Designing a nanobody against a bacterial HPr protein

How can a binder cover greasy side chains while satisfying the charges beside them? That is the chemical problem posed by this bacterial HPr family phosphocarrier protein, whose helices present valine, alanine and leucine close to acidic residues. All structures and binding effects described here are predicted from structure; none is measured.

Target sequence: MKRAEVECVISNELGLHLRAAAALVKIAEGFTSEVTLYRDGMSANGKSIIALVTLAAAKGMRLRIVAEGSDADEAVSALGVLVSDGFGEST

Starting nanobody: QVQLAESGGGLVQPGGSLRLSCSASGGSGRILLAGWYRQAPGKQRELVASINSYGDDKTNYADSVKGRFTISRDNVEKRVYLEMNNLKPEDTAVYYCNALIRVDMYWGQGTQVTVSS

Here is the predicted structure of the unmutated complex.
Amino acid sequence: MKRAEVECVISNELGLHLRAAAALVKIAEGFTSEVTLYRDGMSANGKSIIALVTLAAAKGMRLRIVAEGSDADEAVSALGVLVSDGFGEST
Amino acid sequence: QVQLAESGGGLVQPGGSLRLSCSASGGSGRILLAGWYRQAPGKQRELVASINSYGDDKTNYADSVKGRFTISRDNVEKRVYLEMNNLKPEDTAVYYCNALIRVDMYWGQGTQVTVSS
């Protein structure tokens, strides 16, 4: 079983709000790996919009994305760039 | 409305070469991550190569193709390439490109590569 992780920084003004979380879940659901996001001491299931929004990750905060499964490397790569690009939101 | 279109597949003899191309049209935004996958009959789809276009263009390859295949991209033209050299019968498969553009993952329809004498 593969495990992969990446660290990234929230770059969009609204952070990990409802629309951003939905985009993240949509991408995460394309992978069979389990996905977990960490912010400081808090964690969230990467395939749950509610859990992600509850993380309250704001612009400038560092996230750690961990995936476990056969496609773990691909999952963290896709999710990492999604976050770093600011979920498609300006600036 | 982004659409991905693969080209460059075909029939080739063992030891031969092919260059696959994938173009993105429609919509806006740059390719953040792209990859080539393949699926042979009766097998699971597998990643062949990927290129992370955010930052420094890091590449990753399946062990079975390292040294023989090269992925590259052109962000101005929104194209992704797979150079395939020293092809073997076990490379026979339908090859799909995919790309993360803005917030969505897109897939092409696939192009057949057949390596046979």

Numbering runs sequentially along each chain, without an antibody scheme. Mutations are always in the nanobody, whose binding loops are CDR1, CDR2 and CDR3. Each design is built on the running best and compared with it.

1. Problem: What does p.Leu33Tyr/p.Met105Phe, placing aromatic rings in CDR1 and CDR3, do? Solution: The design ranks far lower. Leu33 rests against target Ser77 and Ala78, while Met105 only grazes target Ile27, Phe31 and Ala78. The mutant has no reliable docking position. A ring may be too bulky here, though neither mutation is tested alone.

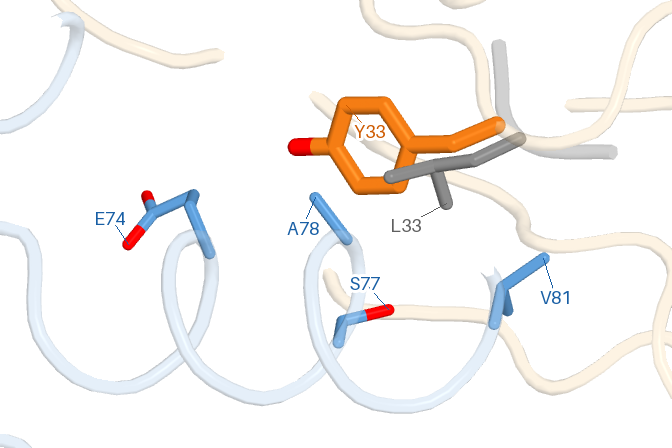
The p.Leu33Tyr mutation near target Ser77 and Ala78, with the old side chain gray, the new one orange and target residues blue. These views use one predicted model apiece and draw its polar contacts as dashes; only those that persist from model to model count as bonds in the text.

2. Problem: What follows from the positive charges of p.Leu32Lys/p.Leu100Arg, in CDR1 and CDR3? Solution: Predicted binding is much worse. Leu32 lies against target Val81 and Asp85, and Leu100 against target Ile27 and Ala78. With both replaced, no convincing complex emerges, plausibly because covering nonpolar surface with a charge costs it its water.

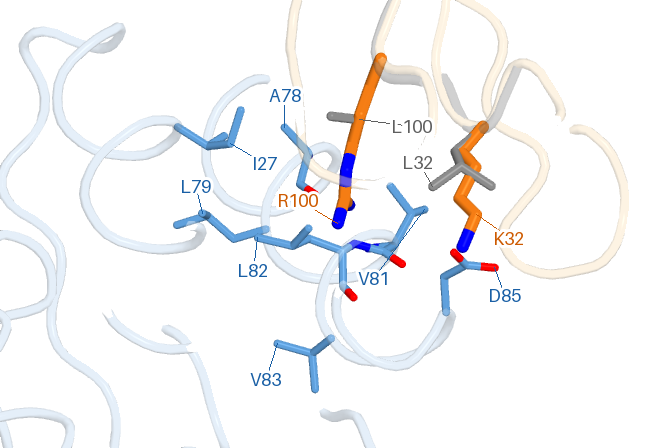
The p.Leu32Lys/p.Leu100Arg variant laid onto the earlier pose, near target Ile27, Ala78, Val81 and Asp85.

3. Problem: How does p.Tyr54Lys/p.Met105Leu, in CDR2 and CDR3, fare? Solution: It ranks lower. Tyr54 covers target Val81, Ser84 and Asp85 and hydrogen-bonds to the Ser84 backbone; Lys54 trades all this for a salt bridge to Asp85. Leu105 settles on target Phe31, while binder Leu100 moves from target Ala78 to Val81. The new ion pair apparently cannot repay the combined losses.

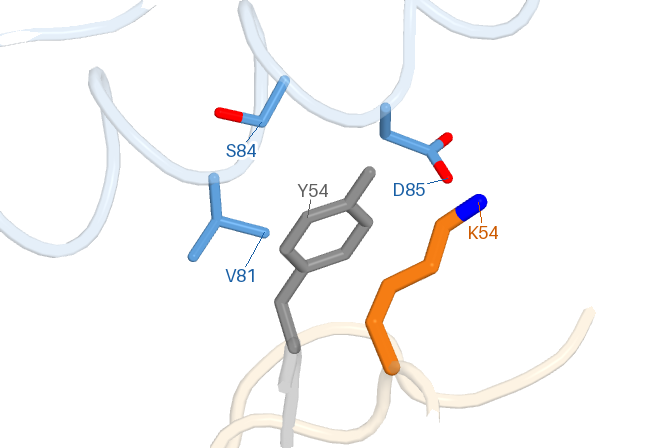
The p.Tyr54Lys mutation beside target Val81, Ser84 and Asp85.

4. Problem: What about p.Tyr54Arg/p.Val103Thr, in the same two loops? Solution: The ranking is essentially unchanged. Arg54 gives up the tyrosine's contacts and merely brushes target Ser84. Thr103, shaped much like valine, keeps its place against target Ala23, Leu82 and Phe87. The mutations may be individually harmless or may offset each other.

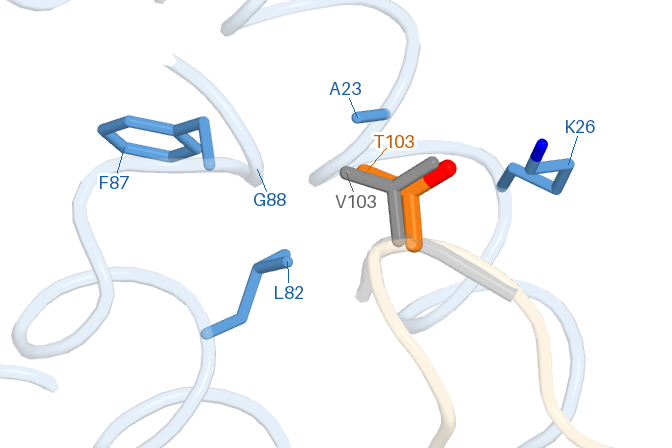
The p.Val103Thr mutation among target Ala23, Leu82 and Phe87.

5. Problem: What happens when p.Leu32Ile/p.Leu33Ile moves the branch point of two CDR1 side chains? Solution: The pair is predicted to strengthen binding and becomes the running best. Ile32 keeps target Val81 but leaves Asp85; Ile33 stays on target Ser77 and Ala78. The nanobody shifts, so that framework Tyr37 touches and hydrogen-bonds to target Asp71, and framework Arg45 bonds to the target's Gly30 backbone. Binder Arg30 loses its salt bridge to Asp85, Leu47 leaves target Glu74, and Tyr54 leaves target Ser84. The gain may come from this reseating, which cannot be credited to either isoleucine alone.

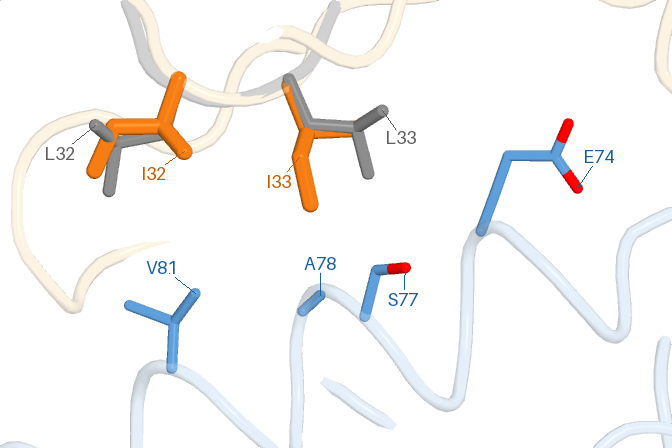
The p.Leu32Ile/p.Leu33Ile mutations near target Ser77, Ala78 and Val81, with the old binder laid onto the new pose.

6. Problem: Where does p.Ser53Leu/p.Val103Thr, in CDR2 and CDR3, leave the design? Solution: It ranks far lower. Neither residue at 53 makes lasting contact with the target, and Thr103 meets target Leu82 and Asp85 just as valine does in this pose. Contacts do not explain the drop. Leucine might disturb CDR2, or threonine might suit the new pose less well.

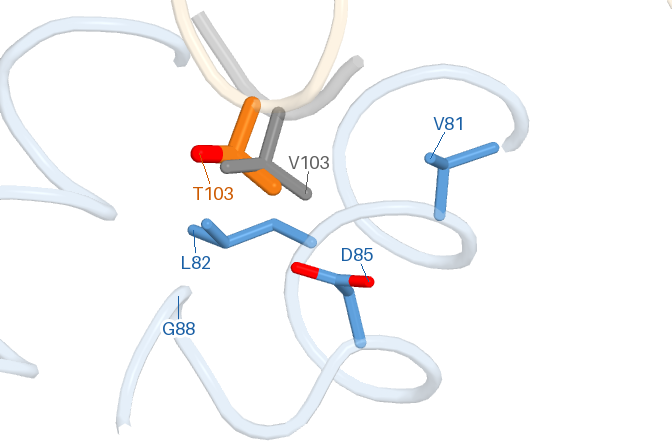
The p.Val103Thr mutation beside target Leu82 and Asp85.

7. Problem: What does the extra carbon of p.Val103Ile do in CDR3? Solution: Predicted binding stays about the same. Isoleucine sits against target Leu82 and Asp85 as valine does, suggesting spare room but little to gain by filling it. The running best keeps valine.

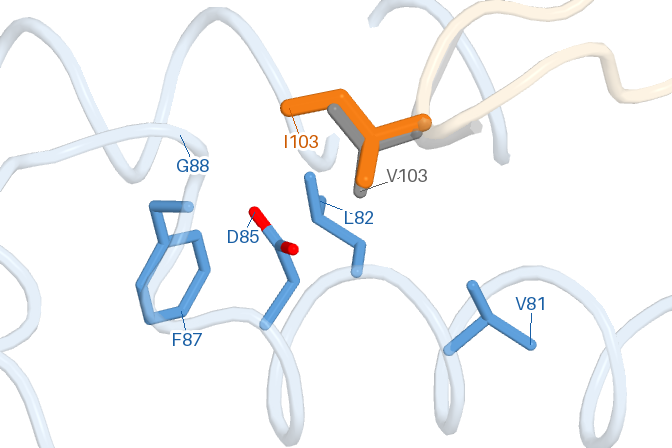
The p.Val103Ile mutation near target Leu82, Asp85 and Phe87.

8. Problem: What is the effect of p.Ser50Tyr/p.Arg102His, in CDR2 and CDR3? Solution: It is predicted to weaken binding greatly. Ser50 nestles against target Glu74 and hydrogen-bonds to it, while Arg102 forms a salt bridge with target Asp85. The mutant cannot be placed with confidence. Tyrosine may crowd the glutamate, and histidine, shorter and mostly neutral, is a poor substitute for arginine; either could be responsible.

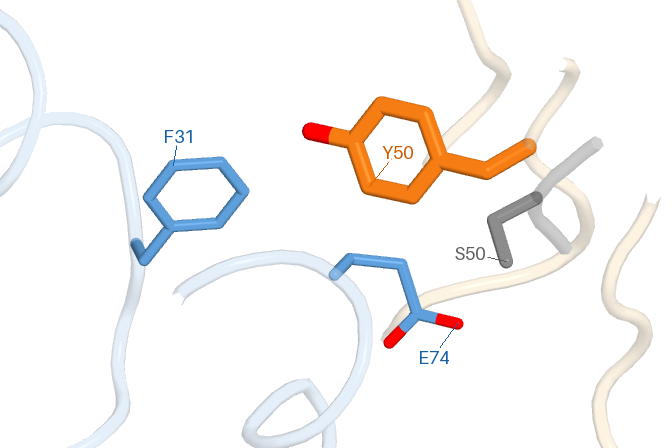
The p.Ser50Tyr mutation near target Phe31 and Glu74.

9. Problem: How does p.Tyr54Arg behave alone in CDR2? Solution: This design ranks higher and becomes the running best. Arginine lies against target Val81, as tyrosine does, and framework Leu47 regains target Glu74. No salt bridge appears at 54, but its charge may suit the acidic surroundings. Design 4 tests it with a second mutation and in the earlier pose, which could account for the difference.

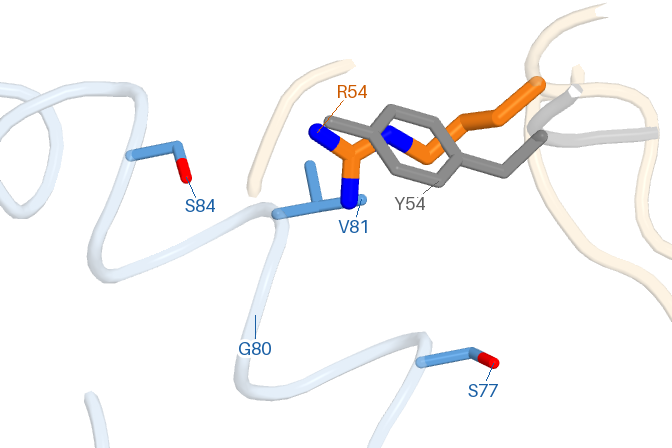
The p.Tyr54Arg mutation near target Ser77, Val81 and Ser84.

10. Problem: What comes of shortening a CDR3 side chain with p.Leu100Val? Solution: The design is predicted to bind far worse. Leucine spans target Ala78 and Val81, whereas valine reaches only Ala78. Binder Ile33 slips from Ala78 toward target Glu74, Leu47 loses Glu74, and Met105 replaces framework Trp107 on target Gly30. Leucine's reach seems to keep its neighbours seated.

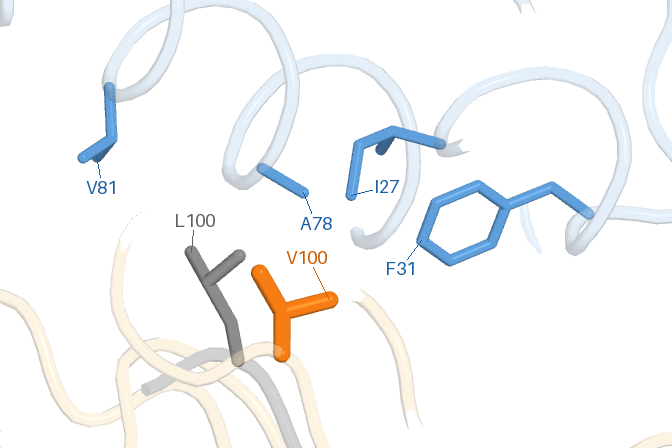
The p.Leu100Val mutation near target Ala78 and Val81.

11. Problem: What does p.Ile33Phe/p.Ser50Gly do, enlarging a CDR1 residue and shrinking one in CDR2? Solution: The result ranks far lower. No dependable pose remains. The ring may not fit where Ile33 meets target Ser77 and Ala78, and glycine lacks the hydroxyl that Ser50 offers target Glu74. Their separate costs are unknown.

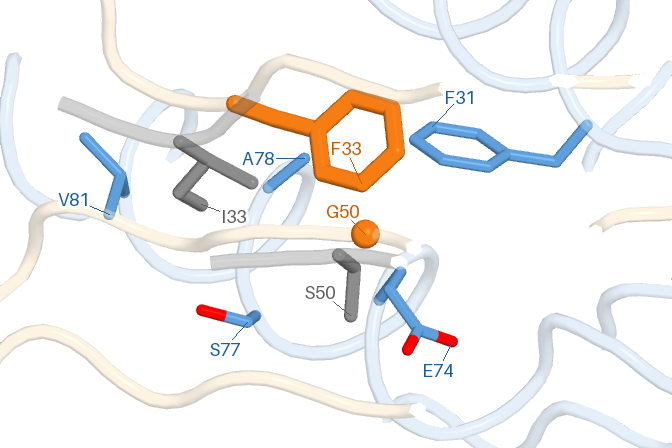
The p.Ile33Phe/p.Ser50Gly mutations near target Glu74, Ser77 and Ala78.

12. Problem: How does the isomer swap p.Leu100Ile play out in CDR3? Solution: Predicted binding weakens sharply. Like valine, isoleucine holds target Ala78 but misses Val81. Binder Ile33 gains target Glu74, Leu47 loses it, and Met105 picks up target Gly30. Since size is unchanged, shape probably matters: both replacements branch next to the backbone, while leucine branches one carbon farther out.

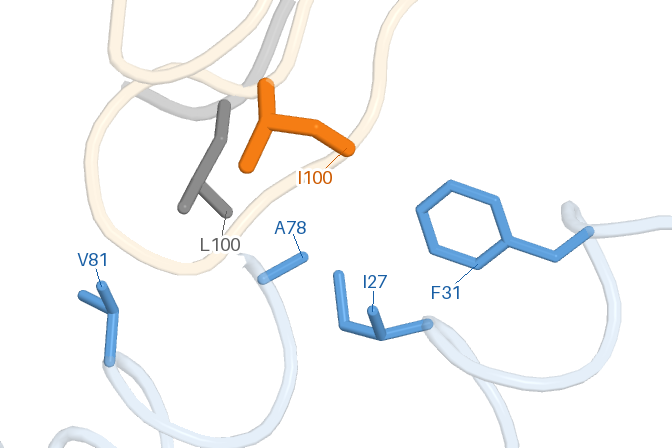
The p.Leu100Ile mutation near target Ala78 and Val81.

13. Problem: What results from p.Ser50Asp/p.Leu100Met, in CDR2 and CDR3? Solution: The design ranks far lower. Its docking is uncertain. Aspartate would put a negative charge where serine bonds to target Glu74, and flexible methionine may not reproduce leucine's fit on target Ala78 and Val81. Repulsion is plausible, but this pair cannot isolate it.

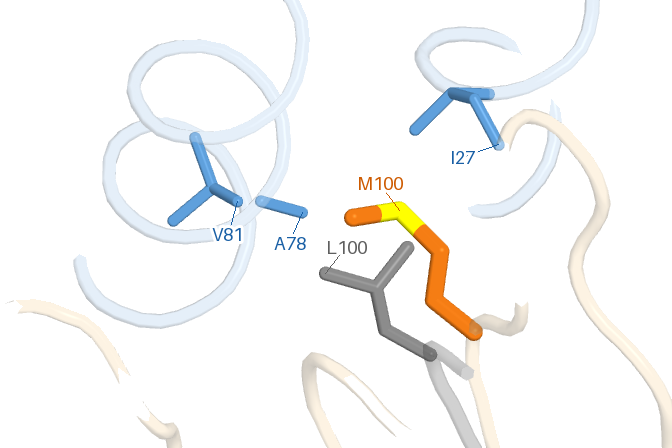
The p.Leu100Met mutation near target Ile27, Ala78 and Val81.

14. Problem: How does p.Gly55Arg/p.Val103Ile, in CDR2 and CDR3, compare? Solution: It is predicted to bind better and becomes the running best. Neither glycine nor arginine at 55 touches the target steadily, Ile103 retains target Leu82 and Asp85, and binder Leu47 leaves target Glu74. Contacts offer no explanation. Because p.Val103Ile is neutral in design 7, Arg55 is the likelier contributor, perhaps through long-range attraction or loop shape, though it is never tested alone.

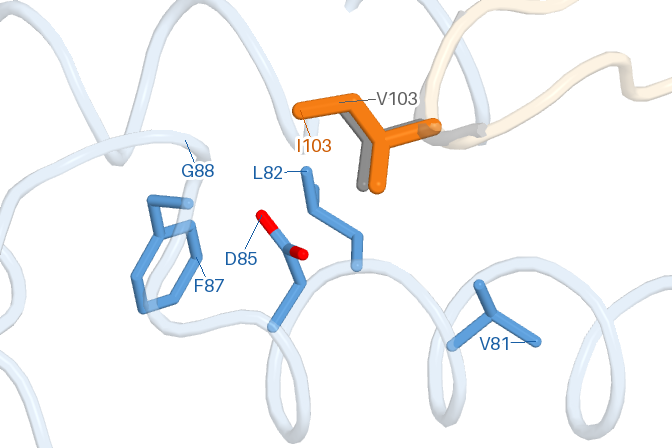
The p.Val103Ile mutation near target Val81, Leu82 and Asp85.

15. Problem: What happens when p.Ile32Gln/p.Ile33Thr makes CDR1 more polar? Solution: The design ranks lower. Position 32 by now only skims target Val81, with either side chain. Ile33 covers target Ser77 and Ala78, but threonine scarcely reaches Ser77 and loses Ala78. That lost packing is the likelier cause, although glutamine may contribute.

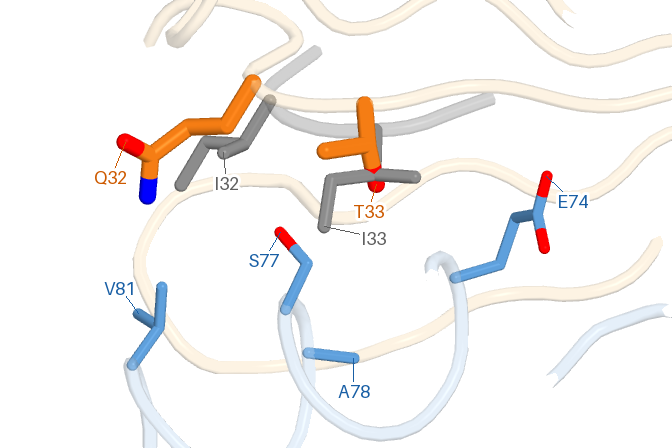
The p.Ile32Gln/p.Ile33Thr mutations near target Ser77, Ala78 and Val81.

16. Problem: What does p.Ile33Arg/p.Arg54Leu do by moving a charge from CDR2 to CDR1? Solution: It is predicted to weaken binding severely. No credible complex forms in the model. Arginine may be too long and polar for the spot Ile33 occupies on target Ser77 and Ala78, while leucine removes the charge beside target Val81. The blame cannot be divided.

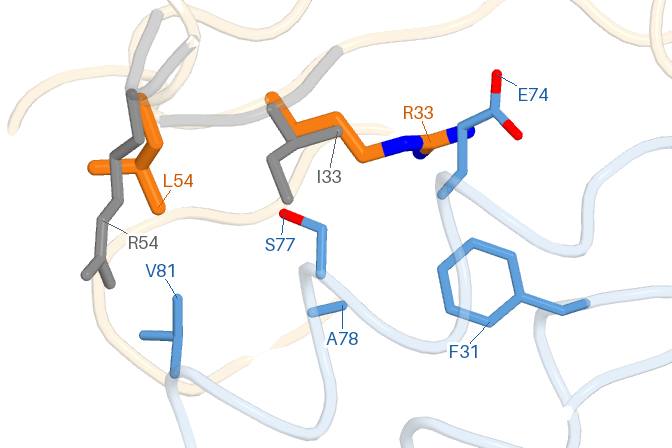
The p.Ile33Arg/p.Arg54Leu mutations near target Glu74, Ser77, Ala78 and Val81.

The best overall is design 14, carrying p.Leu32Ile/p.Leu33Ile/p.Tyr54Arg/p.Gly55Arg/p.Val103Ile. It ranks far higher than the start, and its interface is predicted with confidence.

Final nanobody: QVQLAESGGGLVQPGGSLRLSCSASGGSGRIIIAGWYRQAPGKQRELVASINSRRDDKTNYADSVKGRFTISRDNVEKRVYLEMNNLKPEDTAVYYCNALIRIDMYWGQGTQVTVSS

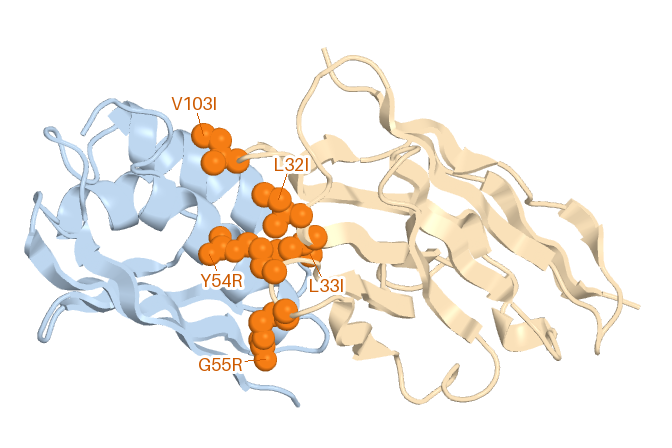
The final complex, with the target pale blue, the binder pale orange and side chains that differ from the start as orange spheres.

What, then, does this target want? The predictions favor closely fitting aliphatic side chains on its helical face: Ile33 on target Ser77 and Ala78, Leu100 across Ala78 and Val81, and isoleucine or valine at 103 against Leu82 and Asp85. Binder Met105 and Trp107 cover the target's loop residue Phe31 and neighbouring Gly30.

Around this core, the model favors polar partners. Small Ser50 hydrogen-bonds to target Glu74, Asn52 to Ser77, and Arg102 pairs with Asp85. From the framework, Tyr37 bonds to target Asp71, with Leu47 alongside, Arg45 to the Gly30 backbone, and Asn60 to Lys2 and Glu74. Arginine is favored at 54, against target Val81, and tentatively at 55.

The predictions most clearly disfavor valine or isoleucine at 100. With less certainty, since these mutations come in pairs, they also argue against aromatic, polar or charged residues at 33, arginine or methionine at 100, and replacing Ser50 or Arg102.